Side-chain swaps in an antibody against a bacterial pleckstrin homology domain

A tryptophan on a helix was the landmark of this site on the target, a bacterial pleckstrin homology domain-containing protein from Oxalobacteraceae. The binder was an antibody Fv, with its heavy chain (HC) and light chain (LC) each numbered sequentially. Every structure and binding effect described here was computed, and none was measured.

Target sequence: MPVLELTDEALTIRLTLWEKLASFQGNVRIPLRHVRGATDDDGFRGTALGLRAPGTGVPGVISAGTYHKGGDRQFVFMTRGRQPLVIELQDEKWARVILGVPDARAMATRINALAMVPA

Starting binder: VH: QVQLVQSGAEVKKPGSSVKVSCKASGGSFSESLISWVRQAPGQGLEYLGWIDVEDDETKYNEKFKGRVTITADKSTSTAYMELSSLRSEDTAVYYCARINFDDPDYEPEIEYWGQGTMVTVSS VL: DVVMTQSPLSLPVTLGQPASISCRSSQSLLYEFGFIFLYWFQQRPGQSPRRLIYKVSNRASGVPDRFSGSGSGTDFTLKISRVEAEDVGVYYCMQGYDDIPTFGQGTKLEIK

In the starting model, the first LC loop lay against target W18, the second HC loop faced target L17, K20 and N27, and the third HC loop reached from target L21 and F24 toward H68 and R73. Each mutant was compared with the reference, the best design up to that point.

Mutant 1. The swaps were F to V at HC position 101 and K to Q at LC position 55. The phenylalanine had rested on target K20, L21, Q25 and G26, while the lysine had hydrogen-bonded to target T56 and the L21 backbone. For this variant, the predicted strength of binding shrank. No reliable pose emerged, so lost packing and hydrogen bonding were only possible causes.

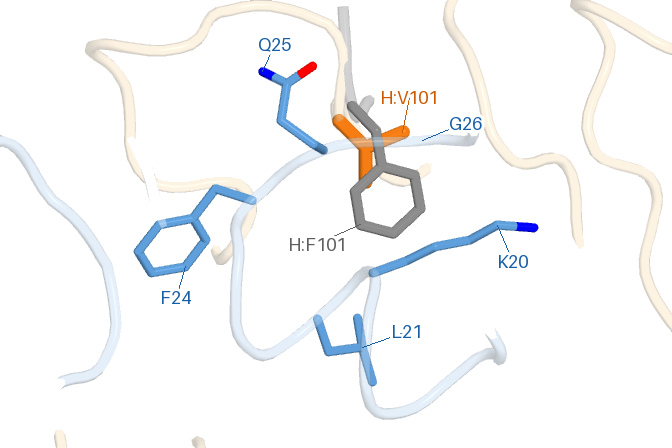
F to V at HC position 101 near target K20, L21 and Q25, with the old side chain gray, the new one orange and target residues blue. Throughout, dashed lines are the polar contacts of just the one model drawn; only those that persist from model to model count as bonds in the text.

Mutant 2. The HC took D to K at position 52 and E to I at position 54, where both acids had formed salt bridges with target K20. For the binder in complex with the target, this was predicted to be a strongly affinity-reducing change. The binder could not be placed with confidence, but removing both acids and setting a positive charge near K20 plausibly turned attraction into repulsion.

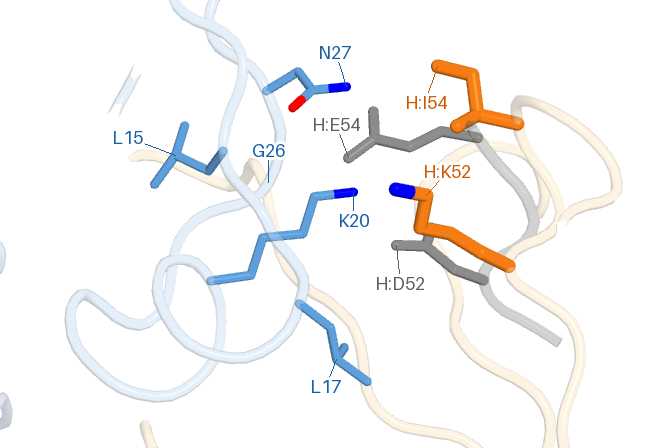
D to K at HC position 52 and E to I at 54, laid onto the earlier pose near target K20 and N27.

Mutant 3. D to L at HC position 52 was paired with E to I at HC position 109, replacing partners of target K20 and F24, respectively. Bearing these substitutions, the binder was predicted to bind less strongly. HC I109 contacted target L21 and F24, but HC L52 only grazed L17 and K20. The added hydrophobic contact probably failed to repay the lost salt bridge.

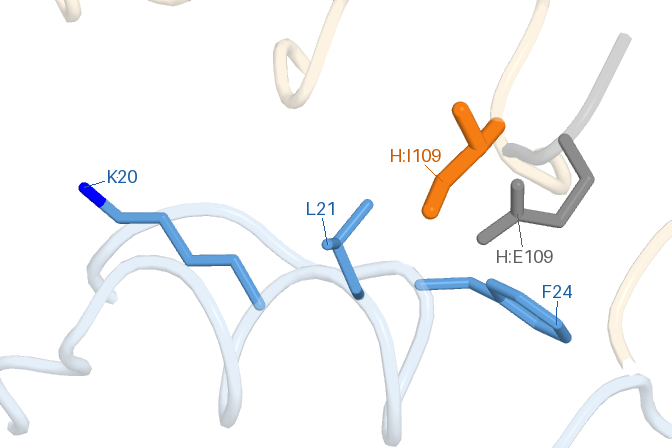
E to I at HC position 109, with target K20, L21 and F24.

Mutant 4. The HC received W to L at position 50 and F to S at position 101. The tryptophan had leaned on target L17, and the phenylalanine on K20, L21, Q25 and G26. The computed strength of binding fell sharply. With no trustworthy pose, the cause stayed uncertain, although both mutants lacking HC F101 had fared poorly, suggesting that its ring mattered.

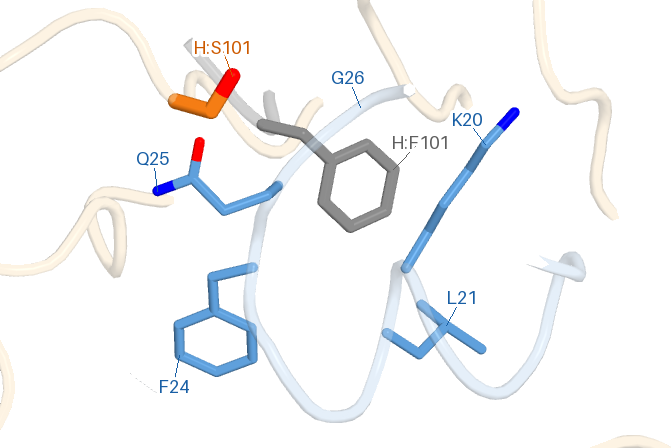
F to S at HC position 101, with target K20, L21, Q25 and G26.

Mutant 5. The LC swaps were F to Y at position 33, which had touched target W18, V61, I62 and T79, and F to V at position 35, which had touched W18, A22, T56 and I62. In the modelled complex, this was an affinity-enhancing change, and the mutant replaced the start as the reference. LC Y33 kept the same partners, while V35 retained only I62. LC F37 now reached target W18, and LC K55 bonded to the target G55 backbone, so reduced bulk may have let neighbours settle closer.

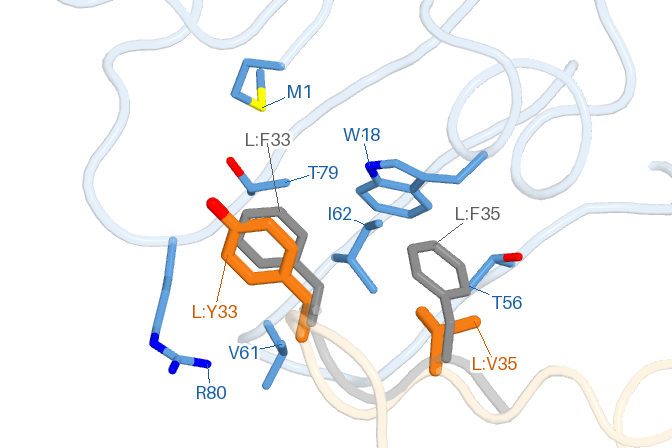
F to Y at LC position 33 and F to V at 35, with target W18, V61, I62 and T79.

Mutant 6. The LC took Y to V at position 31 and F to I at position 37. Both rings had met target W18, and the second also L21 and A22. With these substitutions, the binder was expected to bind more strongly, and it became the reference. Both smaller side chains still touched W18, and I37 kept L21. HC E31 gained a salt bridge to target K93, while HC E54 lost its bridge to K20. Compact, branched groups seemed to fit around the tryptophan better than rings.

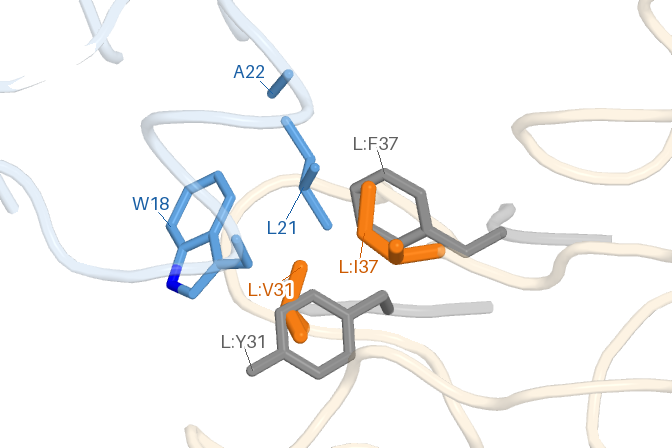
Y to V at LC position 31 and F to I at 37, with target W18, L21 and A22.

Mutant 7. I to L at HC position 99 accompanied V to D at LC position 31. The isoleucine had skimmed target L21, and the valine had rested on W18. For this variant, the predicted strength of binding persisted, and the reference stood. Both new residues kept those contacts, suggesting that LC position 31 did not need to be hydrophobic.

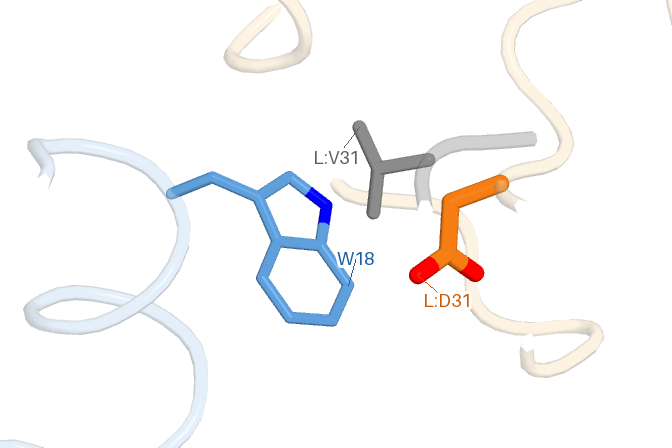
V to D at LC position 31, with target W18.

Mutant 8. The swaps were N to F at HC position 100, which had no stable partner, and Y to D at LC position 39, which had touched target L21. For the complex, this was computed to be a roughly affinity-neutral change, and it was not kept. HC F100 brushed target F24, LC D39 lost contact, and HC D103 replaced D105 in a salt bridge to target R73. The tyrosine's contact appeared dispensable, unless other gains masked its loss.

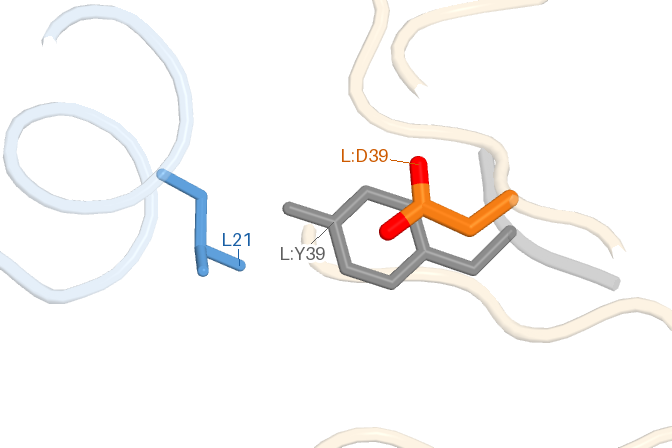
Y to D at LC position 39, with target L21.

Mutant 9. This mutant combined W to Y at HC position 50, D to S at HC position 55 and D to L at LC position 99. HC W50 had touched target L17, HC D55 had bonded to R14 and N27, and LC D99 to the L17 backbone. So substituted, the binder was predicted to bind less strongly. The pose shifted, and although Y50 still met L17, neither S55 nor L99 held a steady contact. Loss of the polar bonds was the likeliest cost.

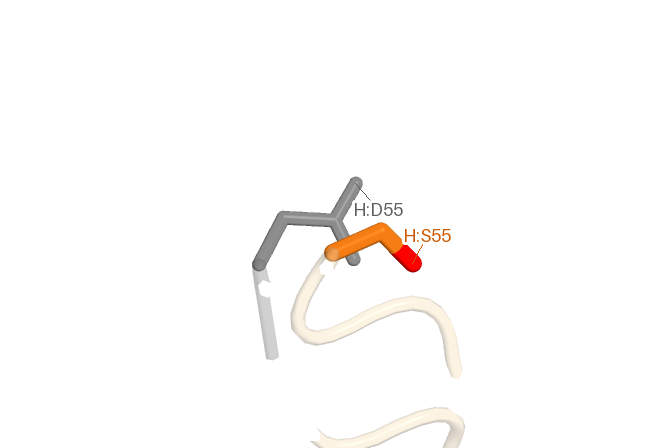
D to S at HC position 55, with the old binder laid onto the new pose and no target residue near enough to draw.

Mutant 10. I to L at HC position 99 came with I to F at LC position 37. The HC isoleucine had grazed target L21, and the LC one had lain against W18 and L21. The modelled strength of binding declined. LC F37 added target A22, but LC V35 lost W18 and I62. Since the HC swap had been tolerated in mutant 7, suspicion fell on the ring displacing its neighbour.

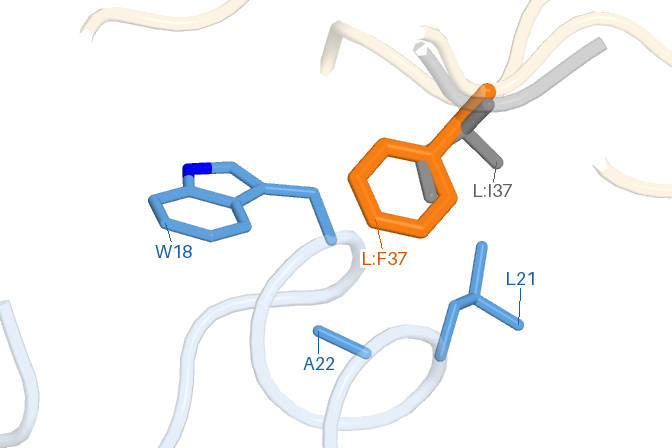
I to F at LC position 37, with target W18, L21 and A22.

Mutant 11. The swaps were I to L at HC position 99, D to Y at HC position 102 and D to E at LC position 99. The HC residues had only brushed target L21 and K93, respectively, while the LC aspartate had bonded to the L17 backbone. Together they made a predicted affinity-enhancing change, and all three entered the reference. HC Y102 lay against target A53, P54, T66 and H68, hydrogen-bonded to H68, and formed a backbone-to-backbone bond with F24. LC E99 kept the L17 bond and reached T16. The tyrosine's broad footprint probably contributed, though it was not tested alone.

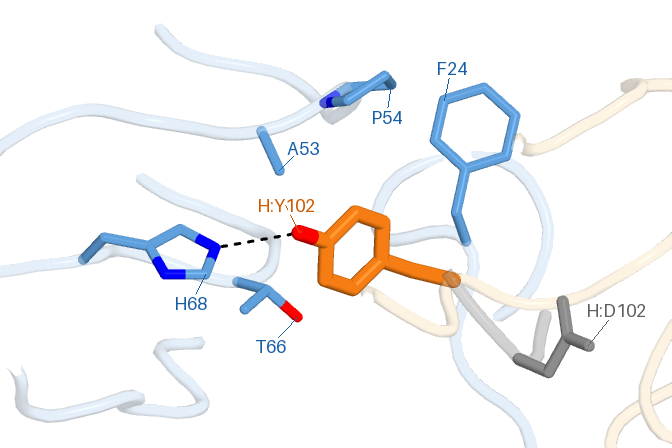
D to Y at HC position 102 near target F24, P54, T66 and H68, with the old binder laid onto the new pose.

Mutant 12. I to E at HC position 110, which had no steady partner, joined V to F at LC position 35 and I to F at LC position 37. Between them, the LC residues had covered target W18, L21 and I62. Bearing these swaps, the binder was expected to bind less strongly. HC E110 made no lasting contact. LC F37 added target A22, while LC F35 gained T56 and V58 but left W18, again suggesting crowding around the tryptophan.

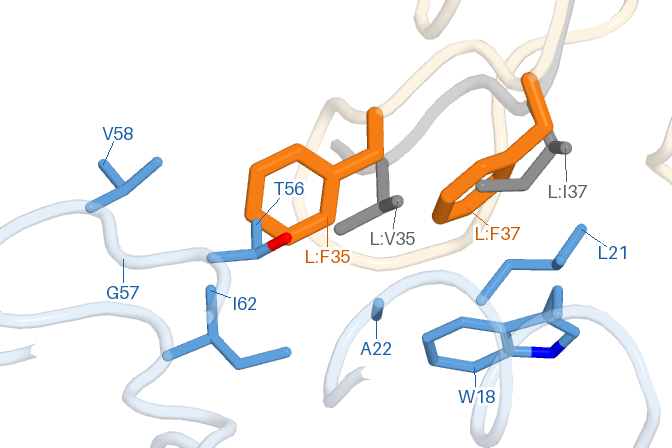
V to F at LC position 35 and I to F at 37, with target W18, L21, T56 and I62.

Mutant 13. The HC took E to N at position 31, Y to E at position 102 and P to D at position 104. These had engaged target K93, the patch around P54 and H68, and R73, respectively. For this variant, the predicted strength of binding dropped. HC D104 formed a salt bridge with R73, but N31 lost K93 and E102 made only glancing contacts. The new charge pair apparently could not offset those losses.

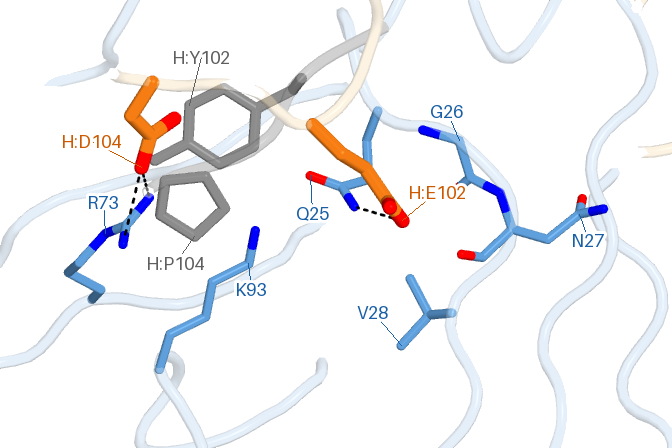
Y to E at HC position 102 and P to D at 104 near target Q25, R73 and K93, with the old binder laid onto the new pose.

Mutant 14. L to I at HC position 33 was paired with Y to E at LC position 33. The leucine had skimmed target L17 and K20, while the tyrosine had touched V61 and R80 and hydrogen-bonded to T79. In the computed complex, the change was about affinity-neutral, and the reference stayed. HC I33 settled against K20, whereas LC E33 scarcely reached V61. Either the tyrosine contributed little or the two effects cancelled.

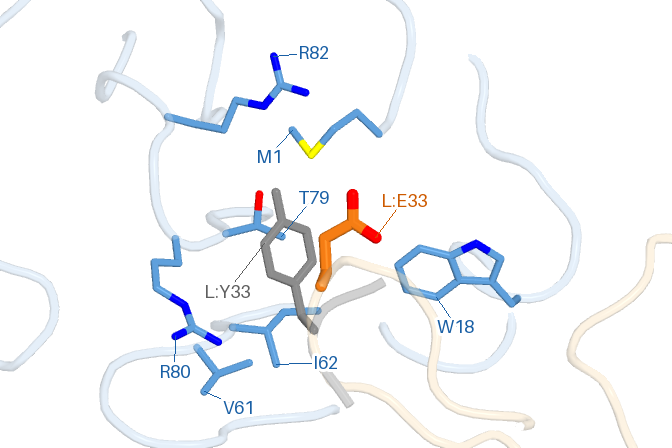
Y to E at LC position 33, with target V61, T79 and R80.

Mutant 15. The swaps were P to D at HC position 104, which had rested on target R73, and V to F at LC position 31, which had rested on W18. Carrying both, the binder was predicted to bind far less strongly. LC F31 still met W18, and HC D104 touched H68 and R73 without a salt bridge. HC Y102 lost its hydrogen bond to H68, and LC V35 lost I62. Each swap may have disturbed a neighbour, but the contacts did not fully explain so large a drop.

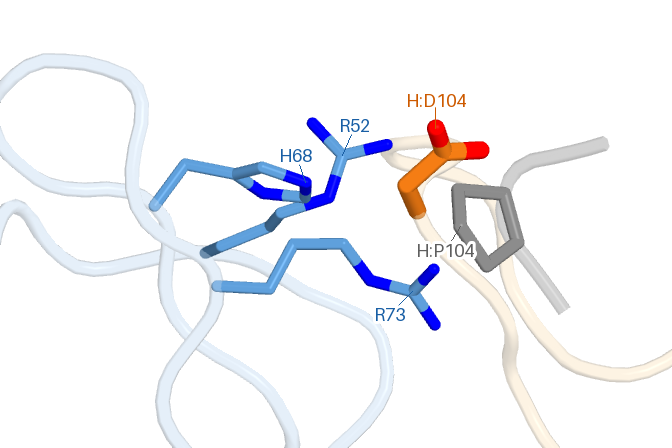
P to D at HC position 104, with target R52, H68 and R73.

Mutant 16. The HC received E to N at position 31, which had formed a salt bridge with target K93, and E to D at position 54, which had grazed N27. The predicted strength of binding held about level, and the reference was retained. HC N31 only brushed K93, and D54 had no stable partner. The K93 bridge thus seemed minor, pointing to the other swaps as the trouble in mutant 13.

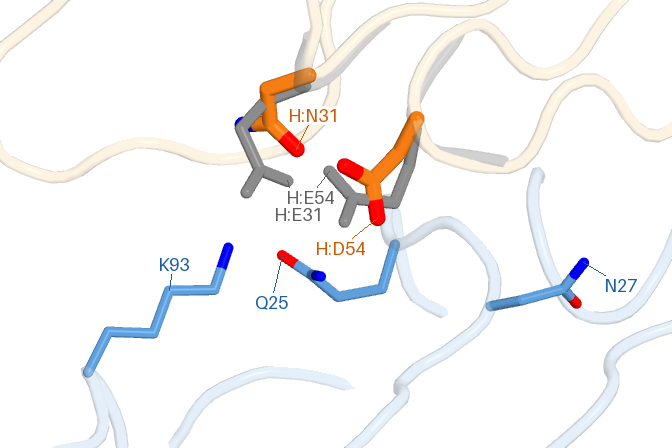
E to N at HC position 31 and E to D at 54, with target Q25, N27 and K93.

The best design overall was mutant 11, which also carried the swaps of mutants 5 and 6. It differed from the start at HC L99 and Y102 and at LC V31, Y33, V35, I37 and E99. It was predicted to bind far better than the start, with moderate confidence in the modelled interface.

Final binder: VH: QVQLVQSGAEVKKPGSSVKVSCKASGGSFSESLISWVRQAPGQGLEYLGWIDVEDDETKYNEKFKGRVTITADKSTSTAYMELSSLRSEDTAVYYCARLNFYDPDYEPEIEYWGQGTMVTVSS VL: DVVMTQSPLSLPVTLGQPASISCRSSQSLLVEYGVIILYWFQQRPGQSPRRLIYKVSNRASGVPDRFSGSGSGTDFTLKISRVEAEDVGVYYCMQGYDEIPTFGQGTKLEIK

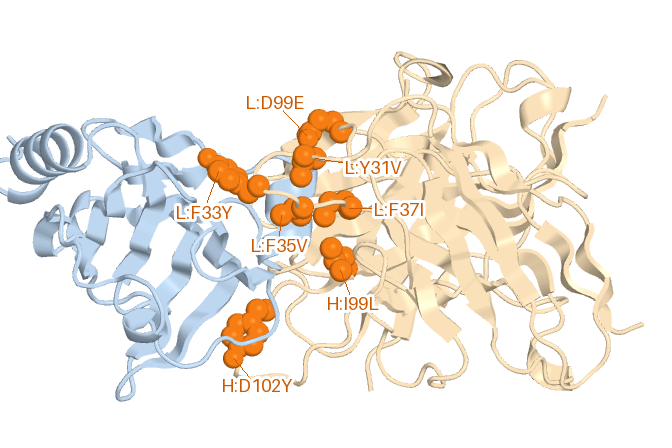
The final complex, with the target pale blue, the binder pale orange and side chains that differ from the start as orange spheres.

Around target W18, L21 and I62, the predictions favored compact side chains at LC positions 31, 35 and 37. They favored aromatic rings on the third HC loop, with F101 along target K20 and F24 to G26, and Y102 against P54, T66 and H68. Acids at HC positions 52 and 55 suited target K20, R14 and N27. Near target L17, the favored design kept HC W50 for packing and an acid at LC position 99 for the backbone hydrogen bond, while LC K55 bonded to target G55 and T56.

Because the swaps came in groups, these preferences remained inferences. Mutants that gave up the contacts of HC E31, LC Y33 or LC Y39 could hold level. The predictions disfavored those that crowded target W18 with rings at LC positions 31, 35 or 37, removed the acids at HC 52 or 55, stripped the rings from HC 101 or 102, or put aspartate in place of HC P104.